The binder covers a largely helical patch on the bacterial endoribonuclease HigB, where hydrophobic side chains and a glycine lie among arginines and histidines, with the target's N-terminus at one edge. All structures and outcomes here are computed, so they reflect how a model rates each interface and are not measurements of binding.

Target sequence: MILSFKHKGLARFFEHGSKSGIQAQHADRLRLILGRLHVATAARDMDLAGLRLHALKGERKSVWSVWVSGNWRVTFQFVGRDVELVDYEDYH

Starting design, an 80-residue minibinder: QREEDRRDLARLMRLVRRHARKNASTTAVEEAVSMAFFAAMNPDADAIKELEKMAKKAGLTKEETEEVLKRVYEIARKLQ

Co-folded model of the target and the binder:
């Protein structure tokens, strides 16, 4: 289950449905990603077609990434069977 | 509390998977499960519409989709 967010706008979207802190055109994609994260118990559960699951490197090597659209991604890390520090970022 | 929420979500997952067509792709089934979980957190009109779309792709009938939606709304009411 998702325990925490790093991104406040994404947290409001997950908890309350507010799109004010996200790109509105990402809404359906983010619903799918967040719903999957909430049921996931390990990173491999995010290895679905089109999500482009991969581990980050270097200082963030414990962090996983899935693709939203264009340069946008959702990042997260596991604590046991739960997910924490879910973020939503425009990757350059 | 969190354990009861986990049990409710596990029951919802099993319900969706039970109704999914045997020949539906793993991706379609898992997308329907994921959308059902999101809708249980936020049963707004857009989330429900997307869940119905995903359920259809996973091969659920209209009646089976309505059963899933009933469970989604029951879970959502507990969270309020």
């Amino acid at each position: 289950m998702i325990l925490s967010f790093k991104h406040k706008g994404l947290a409001r979207f997950f908890e309350h449905g507010s799109k004010s802190g996200i790109q509105a055109q990402h809404a359906d994609r983010l619903r799918l990603i967040l719903g999957r994260l909430h049921v996931a118990t390990a990173a491999r559960d995010m290895d679905l077609a089109g999500l482009r699951l991969h581990a980050l490197k270097g200082e963030r090597k414990s962090v996983w990434s899935v693709w939203v659209s264009g340069n946008w991604r959702v990042t997260f890390q596991f604590v046991g069977r739960d997910v924490e520090l879910v973020d939503y970022e425009d990757y350059h | 509390q969190r354990e009861e929420d986990r049990r409710d979500l596990a029951r919802l997952m099993r319900l969706v998977r039970r109704h999914a067509r045997k020949n539906a792709s793993t991706t379609a089934v898992e997308e329907a499960v994921s959308m059902a979980f999101f809708a249980a957190m936020n049963p707004d009109a857009d989330a429900i519409k997307e869940l119905e779309k995903m359920a259809k792709k996973a091969g659920l009938t209209k009646e089976e989709t309505e059963e899933v939606l009933k469970r989604v709304y029951e879970i959502a009411r507990k969270l309020q």

Binder helix 2 lies against the target helix that carries R31, L32, G35, R36 and V39, and also reaches target F13 and F14. Binder helix 1 meets target M1 and D82, while helix 3 faces target K19, D28 and R31. Each step makes one or two substitutions in the running best, which is at first the starting design.

Step 1 makes R2E in helix 1, where the arginine only grazes target M1 and L3. The substitution is predicted to weaken binding and is dropped. The glutamate finds no lasting partner, and binder R6 loses its packing against target M1. The charge reversal may unsettle this end of the helix, which lies near the acidic target D82.

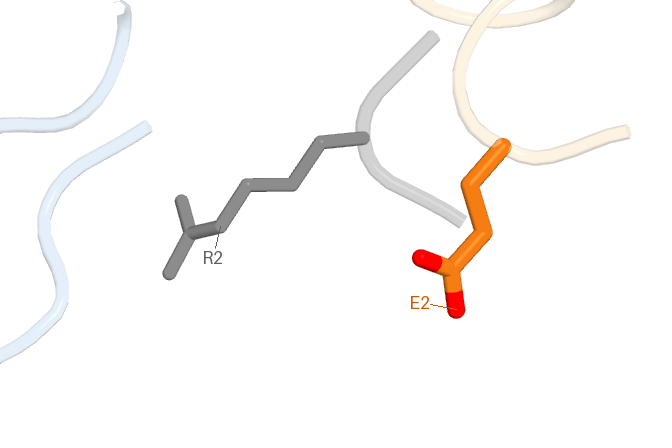
R2E, with the old binder laid onto the new pose; old side chains are gray, new ones orange and target residues blue, though none is close enough to draw here. The close-ups each come from a single predicted structure, whose polar contacts are dashed; the description keeps to bonds found in a majority of the models.

Step 2, D44Q, changes a loop aspartate in light contact with target G17 and R31. It scores far below the running best. The glutamine forms a hydrogen bond to the backbone of target H16, while binder R6 comes away from target M1. Losing a negative charge near target R31 may matter, but the contacts do not explain so large a drop.

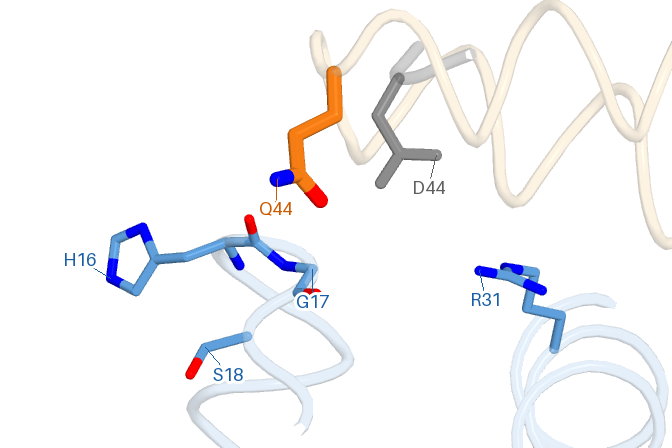
D44Q beside target H16, G17, S18 and R31.

Step 3 is F37Y/N42W. In helix 2, binder F37 rests on target G35 and V39; in the following loop, N42 hydrogen-bonds to the backbone of target F14 and G17 and leans on H16. The pair is predicted to weaken binding greatly. The variant cannot be placed reliably, so its contacts are unknown. Both side chains grow, which suggests crowding, though neither can be singled out.

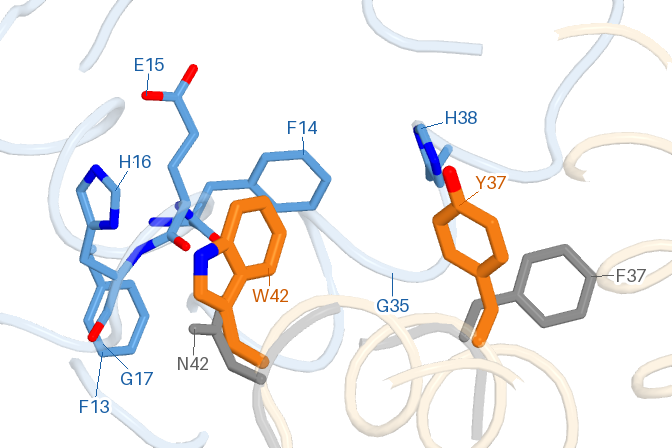
F37Y/N42W laid onto the earlier design's pose, with target F13 to G17, G35 and H38.

Step 4 combines L9I/E31D. Binder L9 in helix 1 brushes target H38, and E31 in helix 2 lies against target L32. This variant falls far below the running best. I9 reaches target M1 and D31 still meets target L32, but binder E30 loses target L48 and binder F37 loses target G35. These chemically conservative changes may together shift how helix 2 sits.

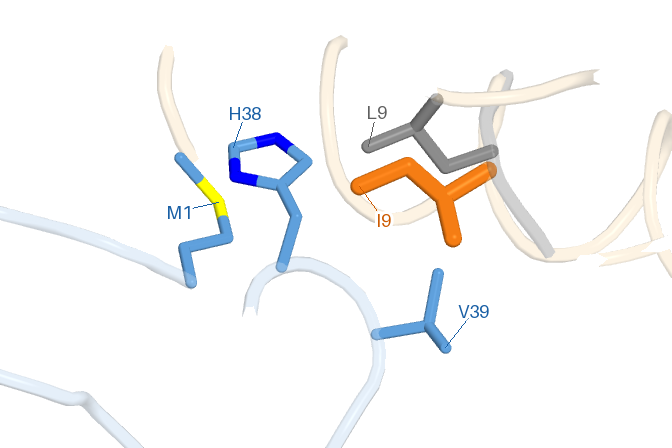
L9I with target M1, H38 and V39.

In step 5, S34H replaces a helix 2 serine that sits against target R36. Predicted binding is much weaker, and no dependable bound arrangement emerges. A likely reason is that an imidazole ring needs more room than is available where the two helices approach each other.

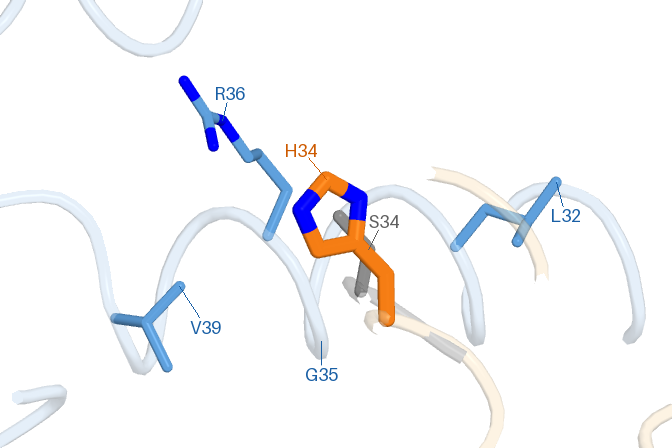
S34H among target L32, G35, R36 and V39.

Step 6, D5M/A47E, alters two marginal contacts: D5 in helix 1 with target M1, and A47 in helix 3 with target R31. It scores far below the running best, which remains the starting design. M5 now packs against target M1, and E47 forms a salt bridge with target R31. However, binder D46 loses its bridge to target K19, and binder E50 its packing on target D28. The new ion pair may come at the cost of displacing helix 3, although the two substitutions are not tested apart.

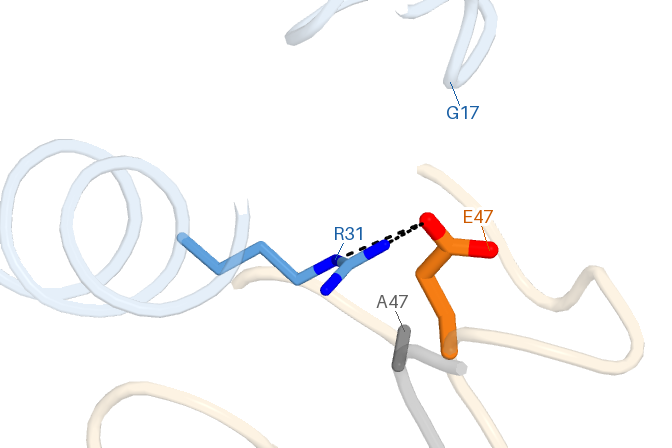
A47E near target G17 and R31.

Step 7 makes F37K, at the helix 2 ring that covers target G35 and V39. This is predicted to weaken binding sharply, and the binder's position on the target becomes uncertain. Glycine and valine offer nothing to balance a charge, so lysine is probably costly to bury there.

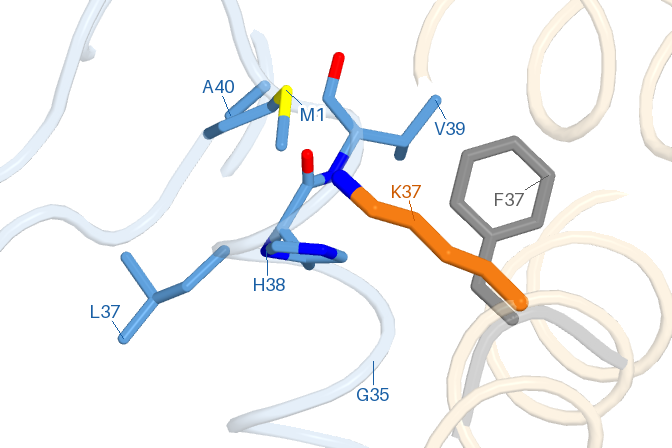
F37K laid onto the earlier design's pose, with target residues including G35, H38 and V39.

Step 8, F38Y, adds a hydroxyl to the helix 2 ring that sits among target F13, F14, R31 and L34. It scores above the starting design and becomes the running best. Of those partners, Y38 keeps only R31 in this model. Elsewhere, target R36 gains a backbone hydrogen bond with binder E30, a hydrogen bond in place of packing with S34, and contact with F37, while binder R6 leaves target M1. The benefit may come from a small resettling of helix 2 more than from the hydroxyl's own contacts.

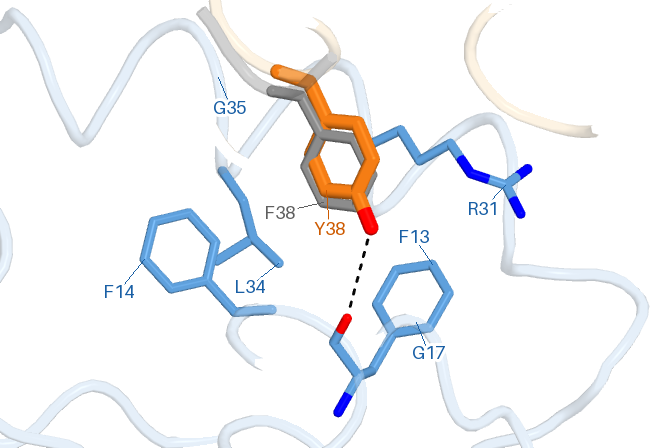
F38Y with target F13, F14, G17, R31, L34 and G35.

Step 9 applies M35A to the design carrying Y38. The methionine, in helix 2, lies across target R31 and L32. A large loss of binding is predicted. Alanine only just reaches L32, which suggests that this particular design relies on the methionine to cover the leucine and the nonpolar stem of the arginine.

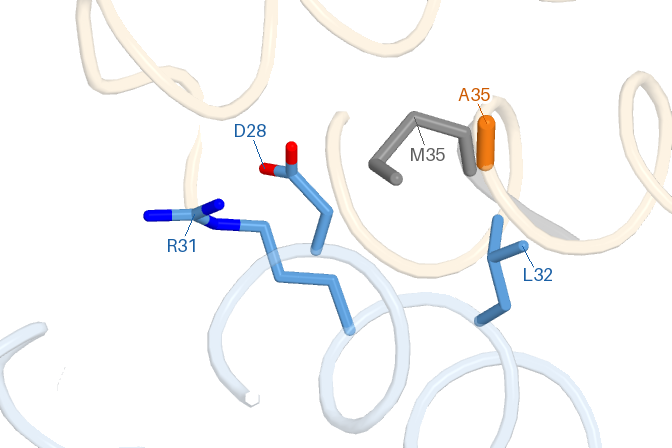
M35A facing target D28, R31 and L32.

Step 10 is S34A. In the running best, this serine contacts target L32 and hydrogen-bonds to target R36. The variant scores below it. Alanine fits against target G35 and R36, and binder Y38 and N42 regain target F14 and G17, respectively. But the serine's hydrogen bond goes, as do the backbone bond between binder E30 and target R36 and the packing of binder F37 on target G35 and R36. In this setting the hydroxyl seems to support the contacts around that arginine.

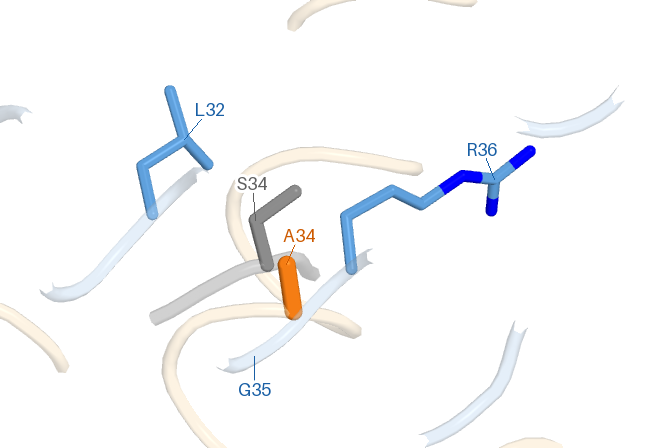
S34A next to target L32, G35 and R36.

Step 11 makes E3W/F37I. Binder E3 in helix 1 skims target R81, and F37 rests on target G35, R36 and V39. The pair is predicted to strengthen binding greatly, and both substitutions join F38Y in the running best. W3 has no stable contact with the target. I37 meets target G35, H38 and V39, while binder R6 and M13 pack against target M1 and V39, respectively. Binder S34 returns to simple packing on target R36 and leaves L32, and the hydrogen bonds gained in step 8 disappear. The compact, branched isoleucine may let helix 1 settle closer, but no variant separates its effect from that of W3.

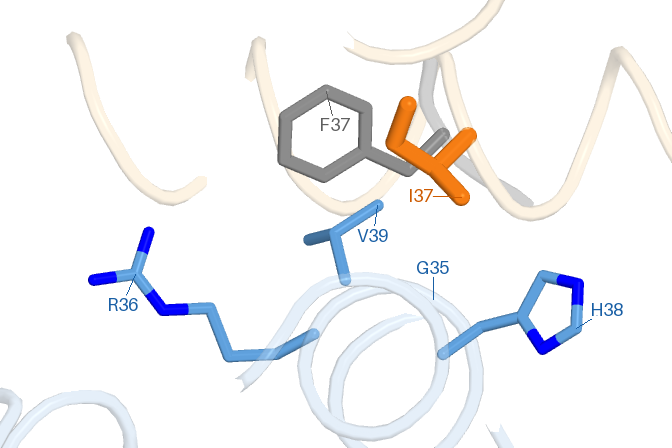
F37I with target G35, R36, H38 and V39.

Step 12 is Y38F/E50L. Binder Y38 now touches target F13, F14, R31 and L34 and hydrogen-bonds to the F13 backbone, while E50 in helix 3 lies against the like-charged target D28. The result scores below the running best. F38 keeps the ring contacts without the hydrogen bond, and L50 meets target D28 and R31. Binder S34 and N42 also pick up target L32 and H16, respectively. Added packing and the removal of an apparent repulsion thus bring no net benefit, and this pair alone cannot show which substitution is responsible.

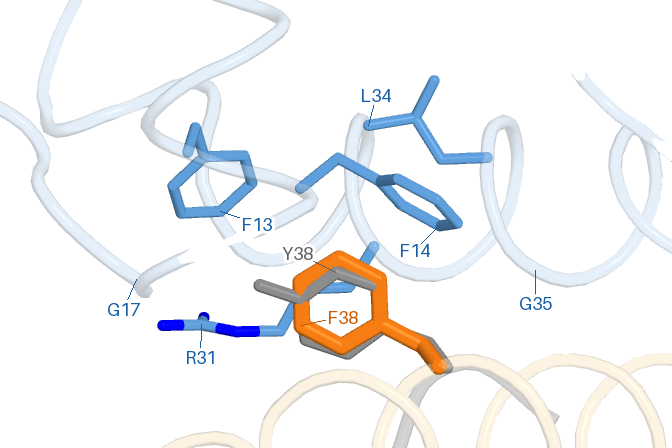
Y38F among target F13, F14, G17, R31, L34 and G35.

Step 13, S34A/Y38F, removes two hydroxyls, from the serine against target R36 and from the tyrosine bonded to target F13. Predicted binding is essentially unchanged, and the running best stays. A34 contacts target L32 and R36, and F38 retains the ring's packing partners. Alanine may cost less than in step 10 because the serine here has no hydrogen bond to the target to lose.

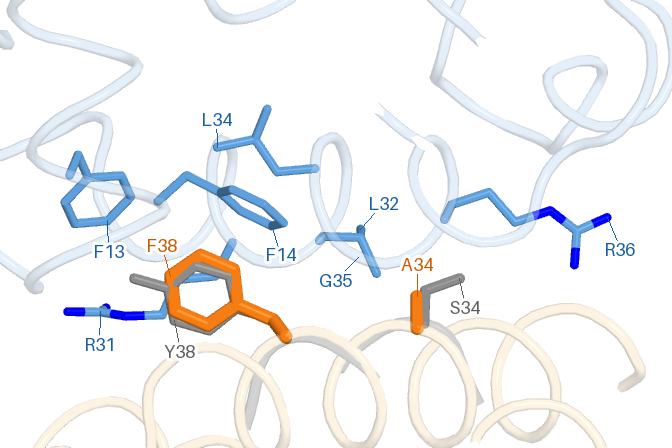
S34A/Y38F with target F13, F14, R31, L32, L34, G35 and R36.

Step 14, M35A/Y38F, shortens the methionine that spans target R31 and L32 and again takes away the hydroxyl bonded to target F13. It scores about level with the running best and is not carried forward. A35 has only a faint contact with target L32, and F38 keeps its ring contacts. Binder N42 trades its bond to target G17 for packing on H16. Binder S34 and M54 now both reach target L32, which may compensate for the methionine in a way not seen in step 9.

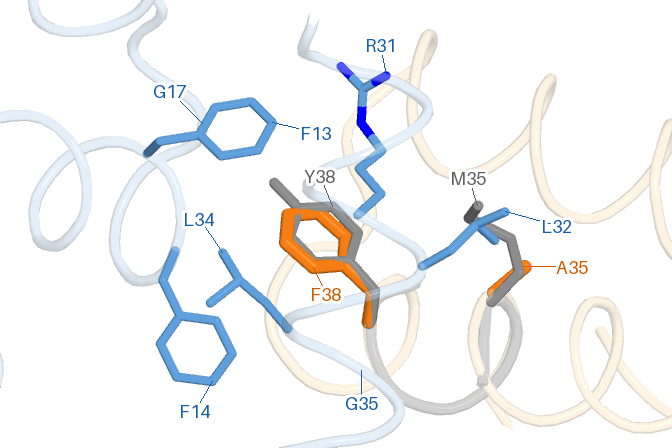
M35A/Y38F with target residues including F13, F14, R31, L32 and L34.

Step 15 makes Y38F alone, at the ring that lies among target F13, F14, R31 and L34. Predicted binding hardly moves, and the running best keeps its tyrosine. The packing persists, the hydrogen bond to target F13 goes, and binder D46 gains a salt bridge with target R31. The ring therefore seems to do most of the work in this design, despite the gain from tyrosine in step 8. The result also points to E50L, alone or in combination, as the likely source of the loss in step 12, for reasons the contacts do not reveal.

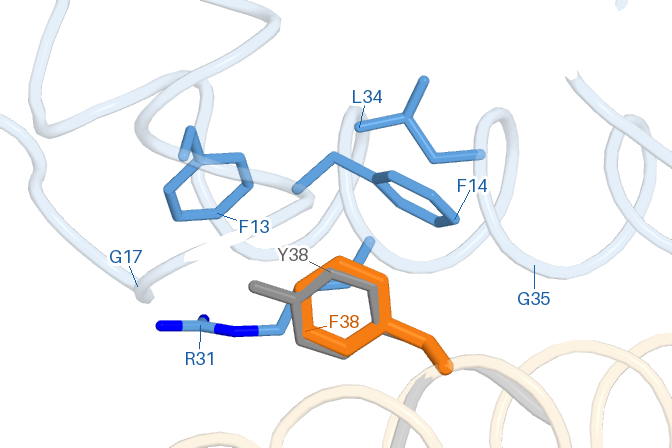
Y38F beside target F13, F14, G17, R31, L34 and G35.

Step 16, E30K/E50R, reverses two charges. Binder E30 in helix 2 forms a salt bridge with target R36 and touches target L48, and binder E50 sits against target D28. The pair is predicted to weaken binding. K30 keeps the L48 contact but places a positive charge beside target R36, while R50 touches target D28 without forming a salt bridge. Binder S34 and N42 gain contacts with target L32 and H16, respectively, and binder L9 loses target V39. Turning an attraction into a repulsion at position 30 is a plausible cause, though E50R may contribute.

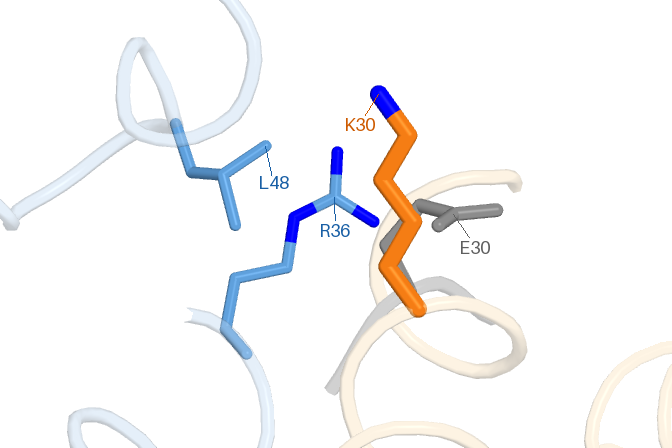
E30K near target R36 and L48.

The best design overall is that of step 11, which carries E3W/F37I/F38Y. It scores far above the starting design, and its interface is modelled with confidence.

Final sequence: QRWEDRRDLARLMRLVRRHARKNASTTAVEEAVSMAIYAAMNPDADAIKELEKMAKKAGLTKEETEEVLKRVYEIARKLQ

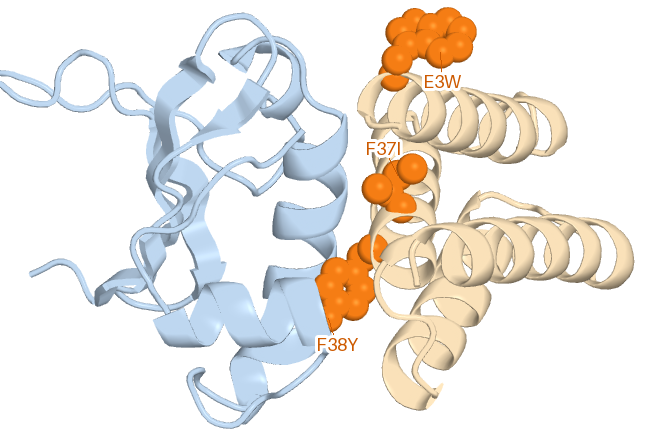
The whole final complex, with the target pale blue, the binder pale orange and the side chains that differ from the start as orange spheres.

Against HigB, the predictions favor an interface carried by binder helix 2. Position 37 suits a hydrophobic side chain over target G35, H38 and V39; the best design has isoleucine there, introduced together with W3, which makes no steady contact. Position 38 suits an aromatic ring among target F13, F14, R31 and L34, with tyrosine ahead in the starting design and phenylalanine about equal in the final one. Position 34 should stay small, with serine safer than alanine. Methionine at 35 is the safer cover for target R31 and L32, although its value depends on the surrounding residues.

Around this core, the favored design keeps salt bridges from binder E30 to target R36, R6 to target D82 and D46 to target K19. It also keeps binder N42 bonded to the backbone of target F14 and G17, and binder L9 and M13 against target V39. The predictions disfavor a bulky ring at 34, lysine at 37, glutamate at 2, glutamine in place of D44, and the joint charge reversal at 30 and 50. They also give no support for replacing binder E50 merely because it lies near a like charge.